# A helical minibinder against CheW from Leptonema illini

A lone tryptophan, on a helix near the target's C terminus, stands out in a site built largely from aliphatic side chains and edged with glutamates and serines. The target is the chemotaxis protein CheW from Leptonema illini, possibly represented here by a single domain. Every structure and outcome below is computed, and none is measured.

Target sequence: MNEIQTNLENSEDRQFLVFSAGQETFGIDLLHVREILEPRNMSAVPLTPQFVRGILNLRGEVIPVIDLSQRFWNRPPDSRRRPVIIIIEEQSESGPVALGLYVEGVNEVLTIHPSKIEAAPSFGASVRTDFIEGLAPTIEGHFLIILKLASVLDLNELSEWMVKETENASA

Starting binder sequence: PPTRREVLEEFLEALEKGPDEAEEKAEEYLEEMEEAYASGEISEEEFKEALGLYYYLMMILTFVRFALAARRRQ

In silico complex, binder last:
Amino acid sequence: MNEIQTNLENSEDRQFLVFSAGQETFGIDLLHVREILEPRNMSAVPLTPQFVRGILNLRGEVIPVIDLSQRFWNRPPDSRRRPVIIIIEEQSESGPVALGLYVEGVNEVLTIHPSKIEAAPSFGASVRTDFIEGLAPTIEGHFLIILKLASVLDLNELSEWMVKETENASA
Amino acid sequence: PPTRREVLEEFLEALEKGPDEAEEKAEEYLEEMEEAYASGEISEEEFKEALGLYYYLMMILTFVRFALAARRRQ
Repeated sequence: MNEIQTNLENSEDRQFLVFSAGQETFGIDLLHVREILEPRNMSAVPLTPQFVRGILNLRGEVIPVIDLSQRFWNRPPDSRRRPVIIIIEEQSESGPVALGLYVEGVNEVLTIHPSKIEAAPSFGASVRTDFIEGLAPTIEGHFLIILKLASVLDLNELSEWMVKETENASA
Repeated sequence: PPTRREVLEEFLEALEKGPDEAEEKAEEYLEEMEEAYASGEISEEEFKEALGLYYYLMMILTFVRFALAARRRQ
């Protein structure tokens, strides 16, 4: 057990949680995944961008949820798919901070050697290239889009949104 | 009680100093509105609106903290 975990941590291999949104397959580093939830009711937050689906209260923690279909394509997810919420976590200066990703399904965990990860394409990508950390081929001949988490929430976009909301609040 | 615009402007000013300062402003706002509701200065409906604004501010803080943490890790 410890030897296997130590070898994985010292190896260059990376583990990704594989999930679906739109017609694409994405991966996020499993180390950032806290848990995966079945969909549940969320509290709407007025005056947020459409990609903010709402907030969850999870064991006393208030967690905002991002709708990735809305974030990537400004379109609602396919209502016929079984969505899930992936709770991801980063370590901030004031402690852990969590975010929910509302996606159209979770598939599996893949272990991928970094040598198989290619750079984002110059053109023709189905999502903006700033969302793409890299691409990796999968077992079934599809590509895994490794998601760049730092790009899901863009501080400049958030700042501009808040300035506009401040100006509109006075109207 | 302060207007929505005044609250947002104070929060944004504090956020320029950092997310902890902005959090203090959001908490101070909620405390003021809790006291105003308890004293009868504002209605239950007005307090619910203030609570909604408080959660909006706390969501922004979560986004900022997450974005900063994710960028530092890179």

The binder has 74 residues in three helices. Helix 3 runs across the site, while helix 1 lies along the target's C-terminal residues. All changes are in the binder, and each mutant is built on and compared with the working design, the best one so far.

## Helix 1 and the target's tail

The mutant combining Arg5Gln, Leu8Met, Leu68Met and Arg71Glu is level with the working design by the score and is not kept. Gln5 adds target Ala169 to the existing contact with Ser170, while Met8 loses leucine's faint hold on the target. Met68 still rests on target Leu155, and position 71 remains marginal despite its reversed charge. Small gains and losses may cancel.

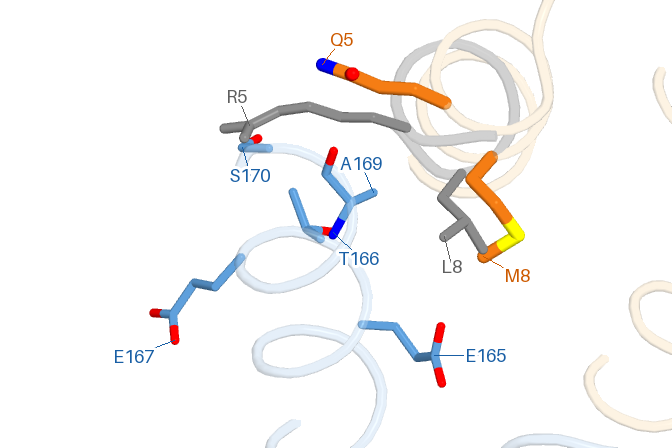
Arg5Gln and Leu8Met near target Glu165, Thr166, Ala169 and Ser170, with old side chains in gray, new ones in orange and target residues in blue. Here and below, any dashes link polar atoms that lie close in one sampled model; the text follows the consensus of the predictions, so the two can differ.

Arg5Lys alone makes no appreciable difference to the score, so arginine stays. Lysine keeps the positive charge and touches target Ala169 as well as Ser170, an addition that seems to count for little.

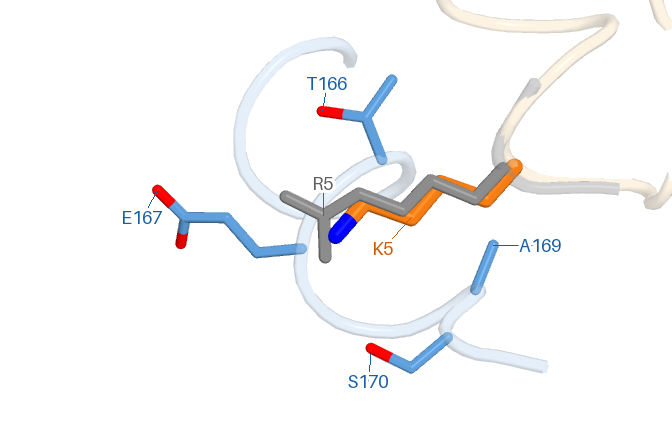
Arg5Lys beside target Thr166, Glu167, Ala169 and Ser170.

Leu8Gln ties with the working design and is set aside. Where leucine only grazes target Glu165, Thr166 and Ala169, the glutamine amide forms a hydrogen bond with Thr166. Binder Glu9 loses its contact with that threonine as Leu12 gains one, suggesting a reshuffle with no net benefit.

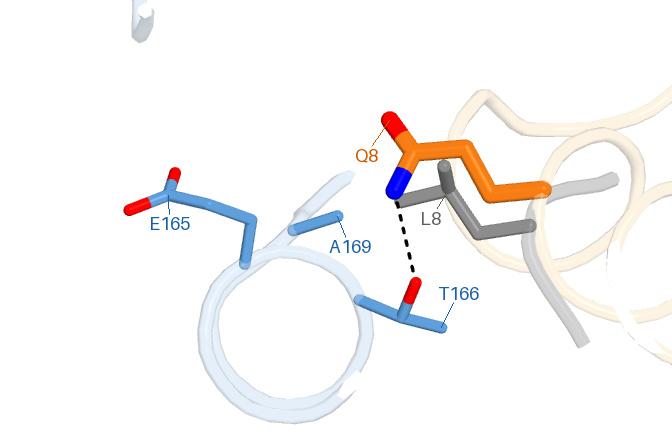
Leu8Gln with target Glu165, Thr166 and Ala169.

## Helix 3 and the nonpolar surface

Ala67Leu is inferior by the score and is dropped. Alanine sits against target Leu153 and Leu155, and leucine reaches Asp154 too. However, binder Phe66 loses Leu153 and binder Leu68 loses Leu155. The larger side chain probably crowds a close fit at its neighbors' expense.

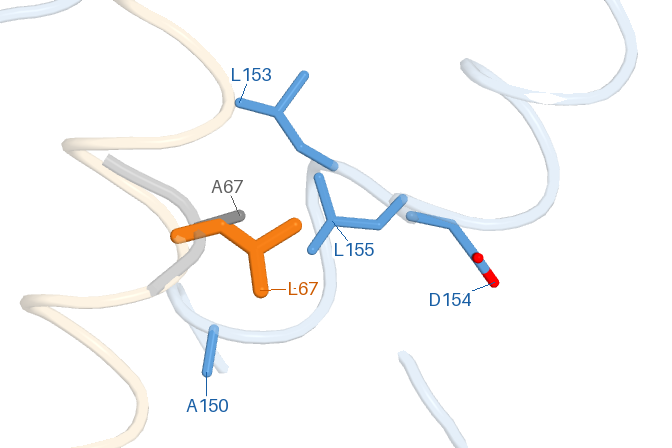
Ala67Leu among target Ala150, Leu153, Asp154 and Leu155.

Together, Tyr56Lys, Ile60Leu, Phe63Leu and Arg73Lys give an inferior score, leaving the working design as it is. Phe63 lies among target Val52, Pro64, Ile66, Leu99, Leu153 and Leu158, of which leucine retains only Pro64, Leu153 and Leu158. Lys56 keeps target Val45 but loses Thr48, and Leu60 trades Met162 for Trp161. Lys73 still bonds to target His32 but lacks arginine's salt bridge with Glu90. Any of these could contribute.

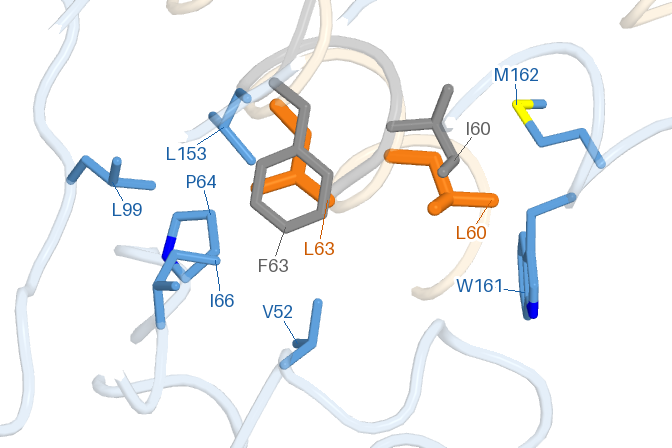
Phe63Leu and Ile60Leu with target Val52, Pro64, Leu153, Trp161 and Met162.

The mutant carrying Leu8Ala, Ile60Gln, Phe66Leu and Ala67Leu is far inferior by the score and is discarded. Its placement on the target is too uncertain for new contacts to be read. It removes the Phe66 ring from target Ile88, Glu90, Val97, Leu99 and Leu153, puts a polar group where Ile60 meets Met162, and repeats the enlargement at position 67. The marginal Leu8 is also shortened, and the effects cannot be separated.

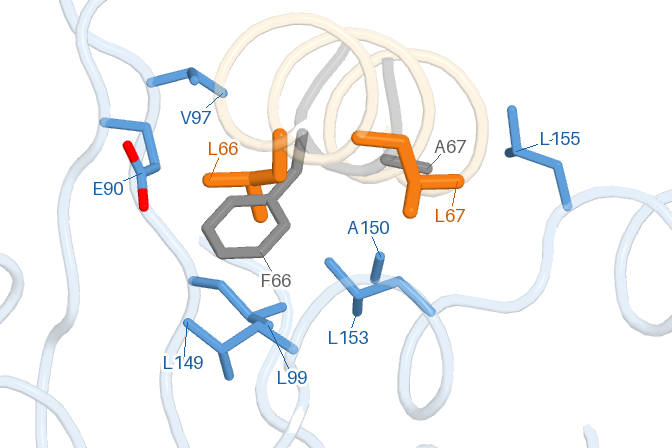
Phe66Leu and Ala67Leu near target Glu90, Val97, Leu99, Leu153 and Leu155.

With Tyr56Arg, Met59Trp, Thr62Gln and Phe63Met, the score is inferior and the working design stands. Methionine at 59 touches target Val45, Thr48 and Pro64, whereas the bulky tryptophan meets Ile55 and Val62 instead. Arg56 exchanges target Thr48 for Leu47, and Met63 gives up Ile66, Leu99 and Leu158. Gln62 stays on target Pro64 and adds a hydrogen bond to the Ala98 backbone, which apparently does not offset the altered packing.

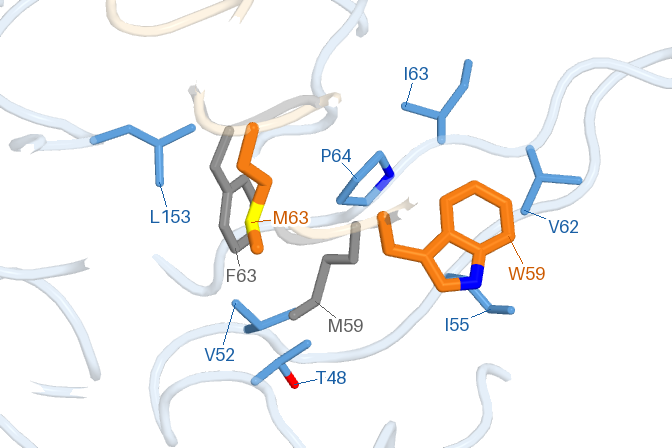
Phe63Met and Met59Trp with target Thr48, Val52, Ile55, Val62, Pro64 and Leu153.

Ile60Phe is superior by the score and becomes the working design. Isoleucine reaches only target Met162, while the phenyl ring spans Leu158, Trp161 and Met162. A broad nonpolar side chain plausibly covers this face of the target helix more completely. Farther away, binder Arg5 gains hydrogen bonds to the backbone of target Thr166 and Glu167, and binder Thr3 meets Ala171.

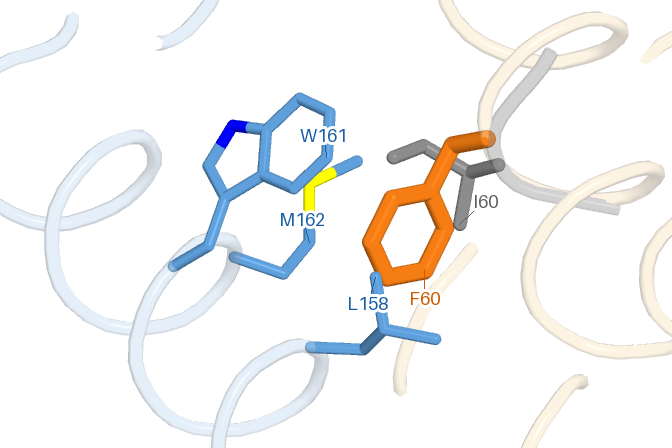
Ile60Phe against target Leu158, Trp161 and Met162.

## The center and its polar edges

Combining Phe60Ile, Arg65Lys, Ala69Ile and Arg73Tyr proves inferior by the score, so Phe60 remains. The return to isoleucine loses target Leu158 and undoes a change that helped on its own. Tyr73 has no lasting contact in place of arginine's bonds to target His32 and Glu90. Lys65 does gain a hydrogen bond to target Ser94, and Ile69 adds Gln91, but these edge contacts do not rescue the mutant.

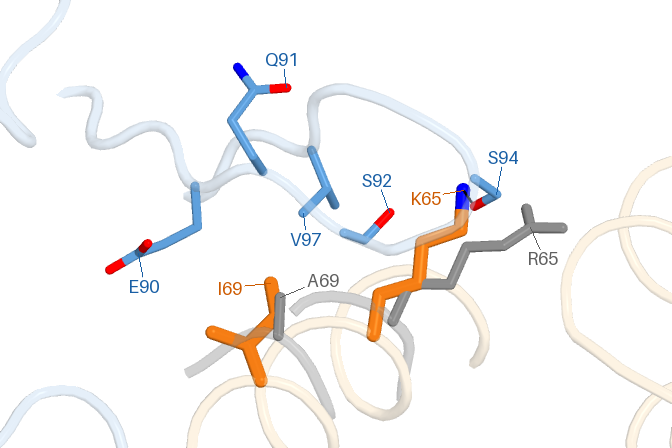
Ala69Ile and Arg65Lys beside target Glu90, Gln91, Ser92, Ser94 and Val97.

Arg5Asn, Leu8Tyr, Phe63Leu and Arg73Tyr jointly yield an inferior score and are not adopted. The short Asn5 touches only target Ala169, losing arginine's hydrogen bonds along the tail. Leu63 lacks target Val52, Ile66 and Leu99, and Tyr73 swaps His32 and Glu90 for packing against Gln91. Tyr8 extends to target Met162 and Ala169, seemingly too little to compensate.

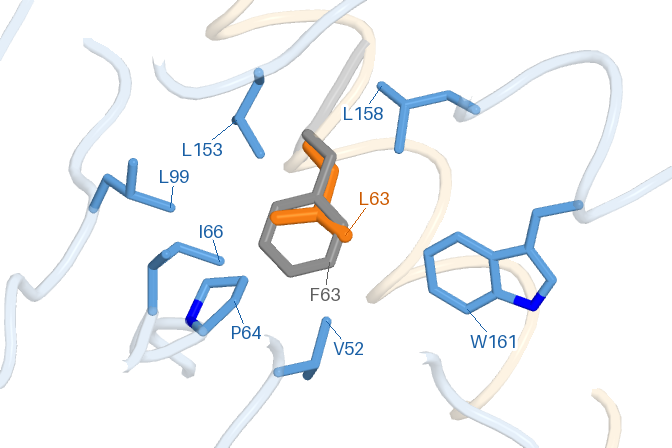
Phe63Leu among target Val52, Pro64, Ile66, Leu99, Leu153, Leu158 and Trp161.

Leu12Met leaves the score essentially unchanged, and leucine is retained. Both side chains rest on target Met162, so either nonpolar residue appears adequate.

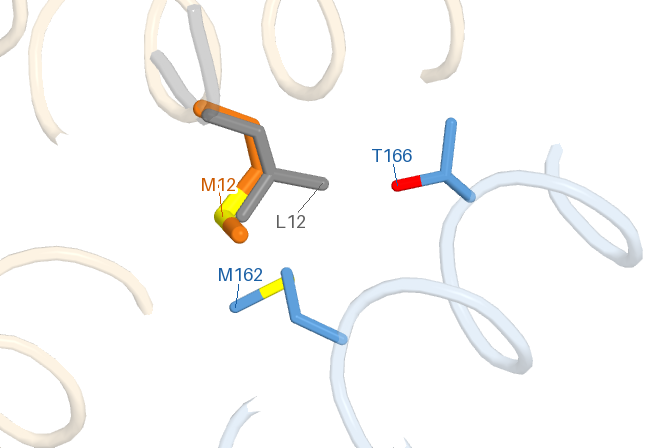
Leu12Met next to target Met162 and Thr166.

By the score, Ala69His is inferior, and it is not kept. Alanine fits against target Glu90 and Ser92, while histidine touches only Ser92. The ring may sit poorly so close to this loop, even though binder Arg65 gains contacts with target Ser94 and Val97.

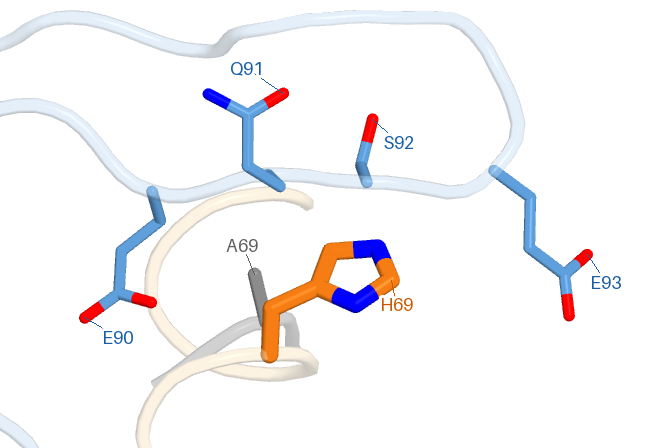
Ala69His beside target Glu90, Gln91, Ser92 and Glu93.

## Across the three helices

The mutant with Leu12Arg, Phe60Ile, Thr62Ser and Val64Ile has a far inferior score and is discarded. Arg12 adds target Val163 and Thr166 but brings a charge next to the nonpolar Met162, and Ile60 again loses Leu158. Binder Ser62 stays on target Pro64, while binder Ile64, like valine, is barely engaged. Binder Tyr56 also loses its packing and backbone hydrogen bond with target Leu47. Several losses probably add up.

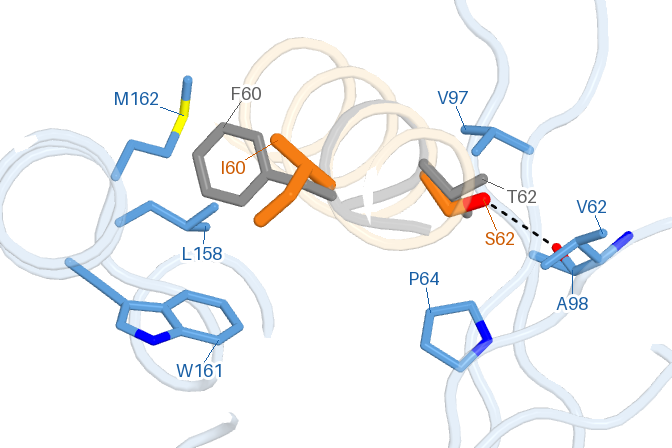
Phe60Ile and Thr62Ser with target Val62, Pro64, Leu158, Trp161 and Met162.

Arg5Leu, Leu8Ser, Tyr56Lys and Thr62Met together are far inferior by the score, and none is carried forward. In the working design, Tyr56 bridges target Val45, Leu47 and Thr48 to Trp161, Met162 and Glu165, with hydrogen bonds to the Leu47 backbone and Trp161. Lysine covers less and replaces both bonds with one to target Thr166. Leu5 only brushes the tail that arginine holds. Ser8 bonds to target Thr166 and Met62 adds target Val62, but binder Met59 loses target Pro64.

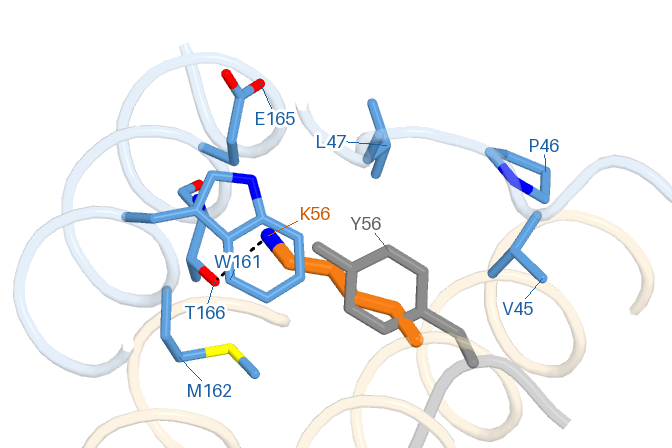
Tyr56Lys among target Val45, Leu47, Trp161, Met162, Glu165 and Thr166.

The set of Arg5Lys, Glu9Leu, Phe63Met and Arg73Asn is superior by the score, and all four changes enter the working design. Lys5 keeps a backbone-to-backbone hydrogen bond with target Ser170, though it loses arginine's other bonds. Leu9 replaces a charged side chain on target Thr166 with a nonpolar one. The flexible Met63 gives up target Ile66 and Leu99 but retains Val52, Pro64, Leu153, Leu158 and Trp161. Asn73 trades target His32 and the salt bridge for hydrogen bonds to Glu90 and the Gln91 backbone. The contacts do not clearly explain the gain, and no single change can claim it: Arg5Lys was neutral earlier, and Phe63Met also appeared in an inferior mutant.

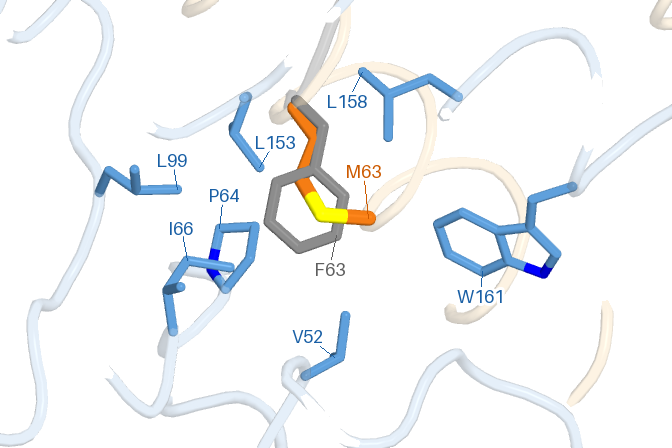
Phe63Met among target Val52, Pro64, Ile66, Leu99, Leu153, Leu158 and Trp161.

Glu24Lys scores on a par with the working design and is left out. Neither side chain at this helix 2 position makes lasting contact with the target, which likely explains why reversing the charge matters so little.

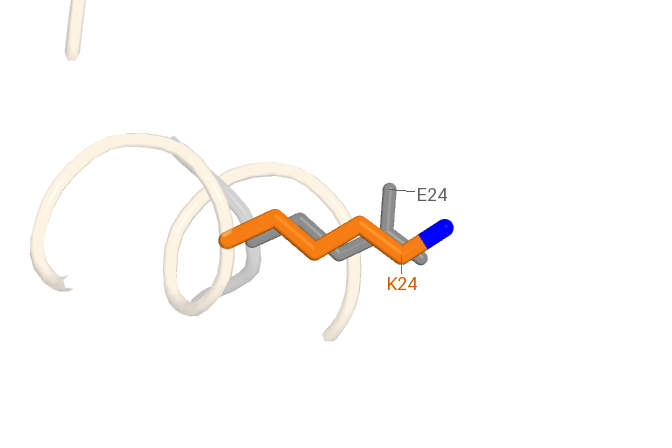
Glu24Lys, with no target residue close enough to be drawn.

## The resulting complex

The best design carries Arg5Lys, Glu9Leu, Ile60Phe, Phe63Met and Arg73Asn. It is far superior to the start by the score, and its interface is predicted with confidence.

Final binder sequence: PPTRKEVLLEFLEALEKGPDEAEEKAEEYLEEMEEAYASGEISEEEFKEALGLYYYLMMFLTMVRFALAARRNQ

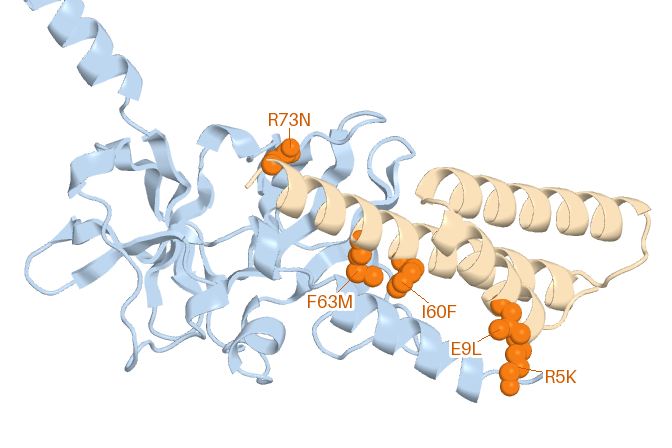
The whole final complex, with the target in pale blue, the binder in pale orange and side chains that differ from the start as orange spheres.

## What the target wants

The predictions favor a nonpolar face on helix 3, carried by binder Tyr56, Met59, Phe60, Met63 and Phe66. The clearest preference is for phenylalanine over isoleucine at 60, against target Leu158, Trp161 and Met162. Position 56 appears to suit a ring that can also hydrogen bond, 59 a flexible nonpolar chain, 63 methionine or phenylalanine, and 66 an aromatic ring, although these were varied only in combination.

Binder positions 67 and 69 favor alanine, since leucine and histidine, respectively, each lower the score alone. At the edges, the modelled interface suits a hydrogen-bonding residue at 73 near target Glu90, a long basic residue at 5 along the tail, and nonpolar residues at 9 and 12 beside target Thr166 and Met162. Changes to avoid, on the weaker evidence of combined mutants, include a positive charge at 12 or 56, tryptophan at 59, leucine at 63 and tyrosine at 73. Extra peripheral contacts alone are no reason to expect tighter binding.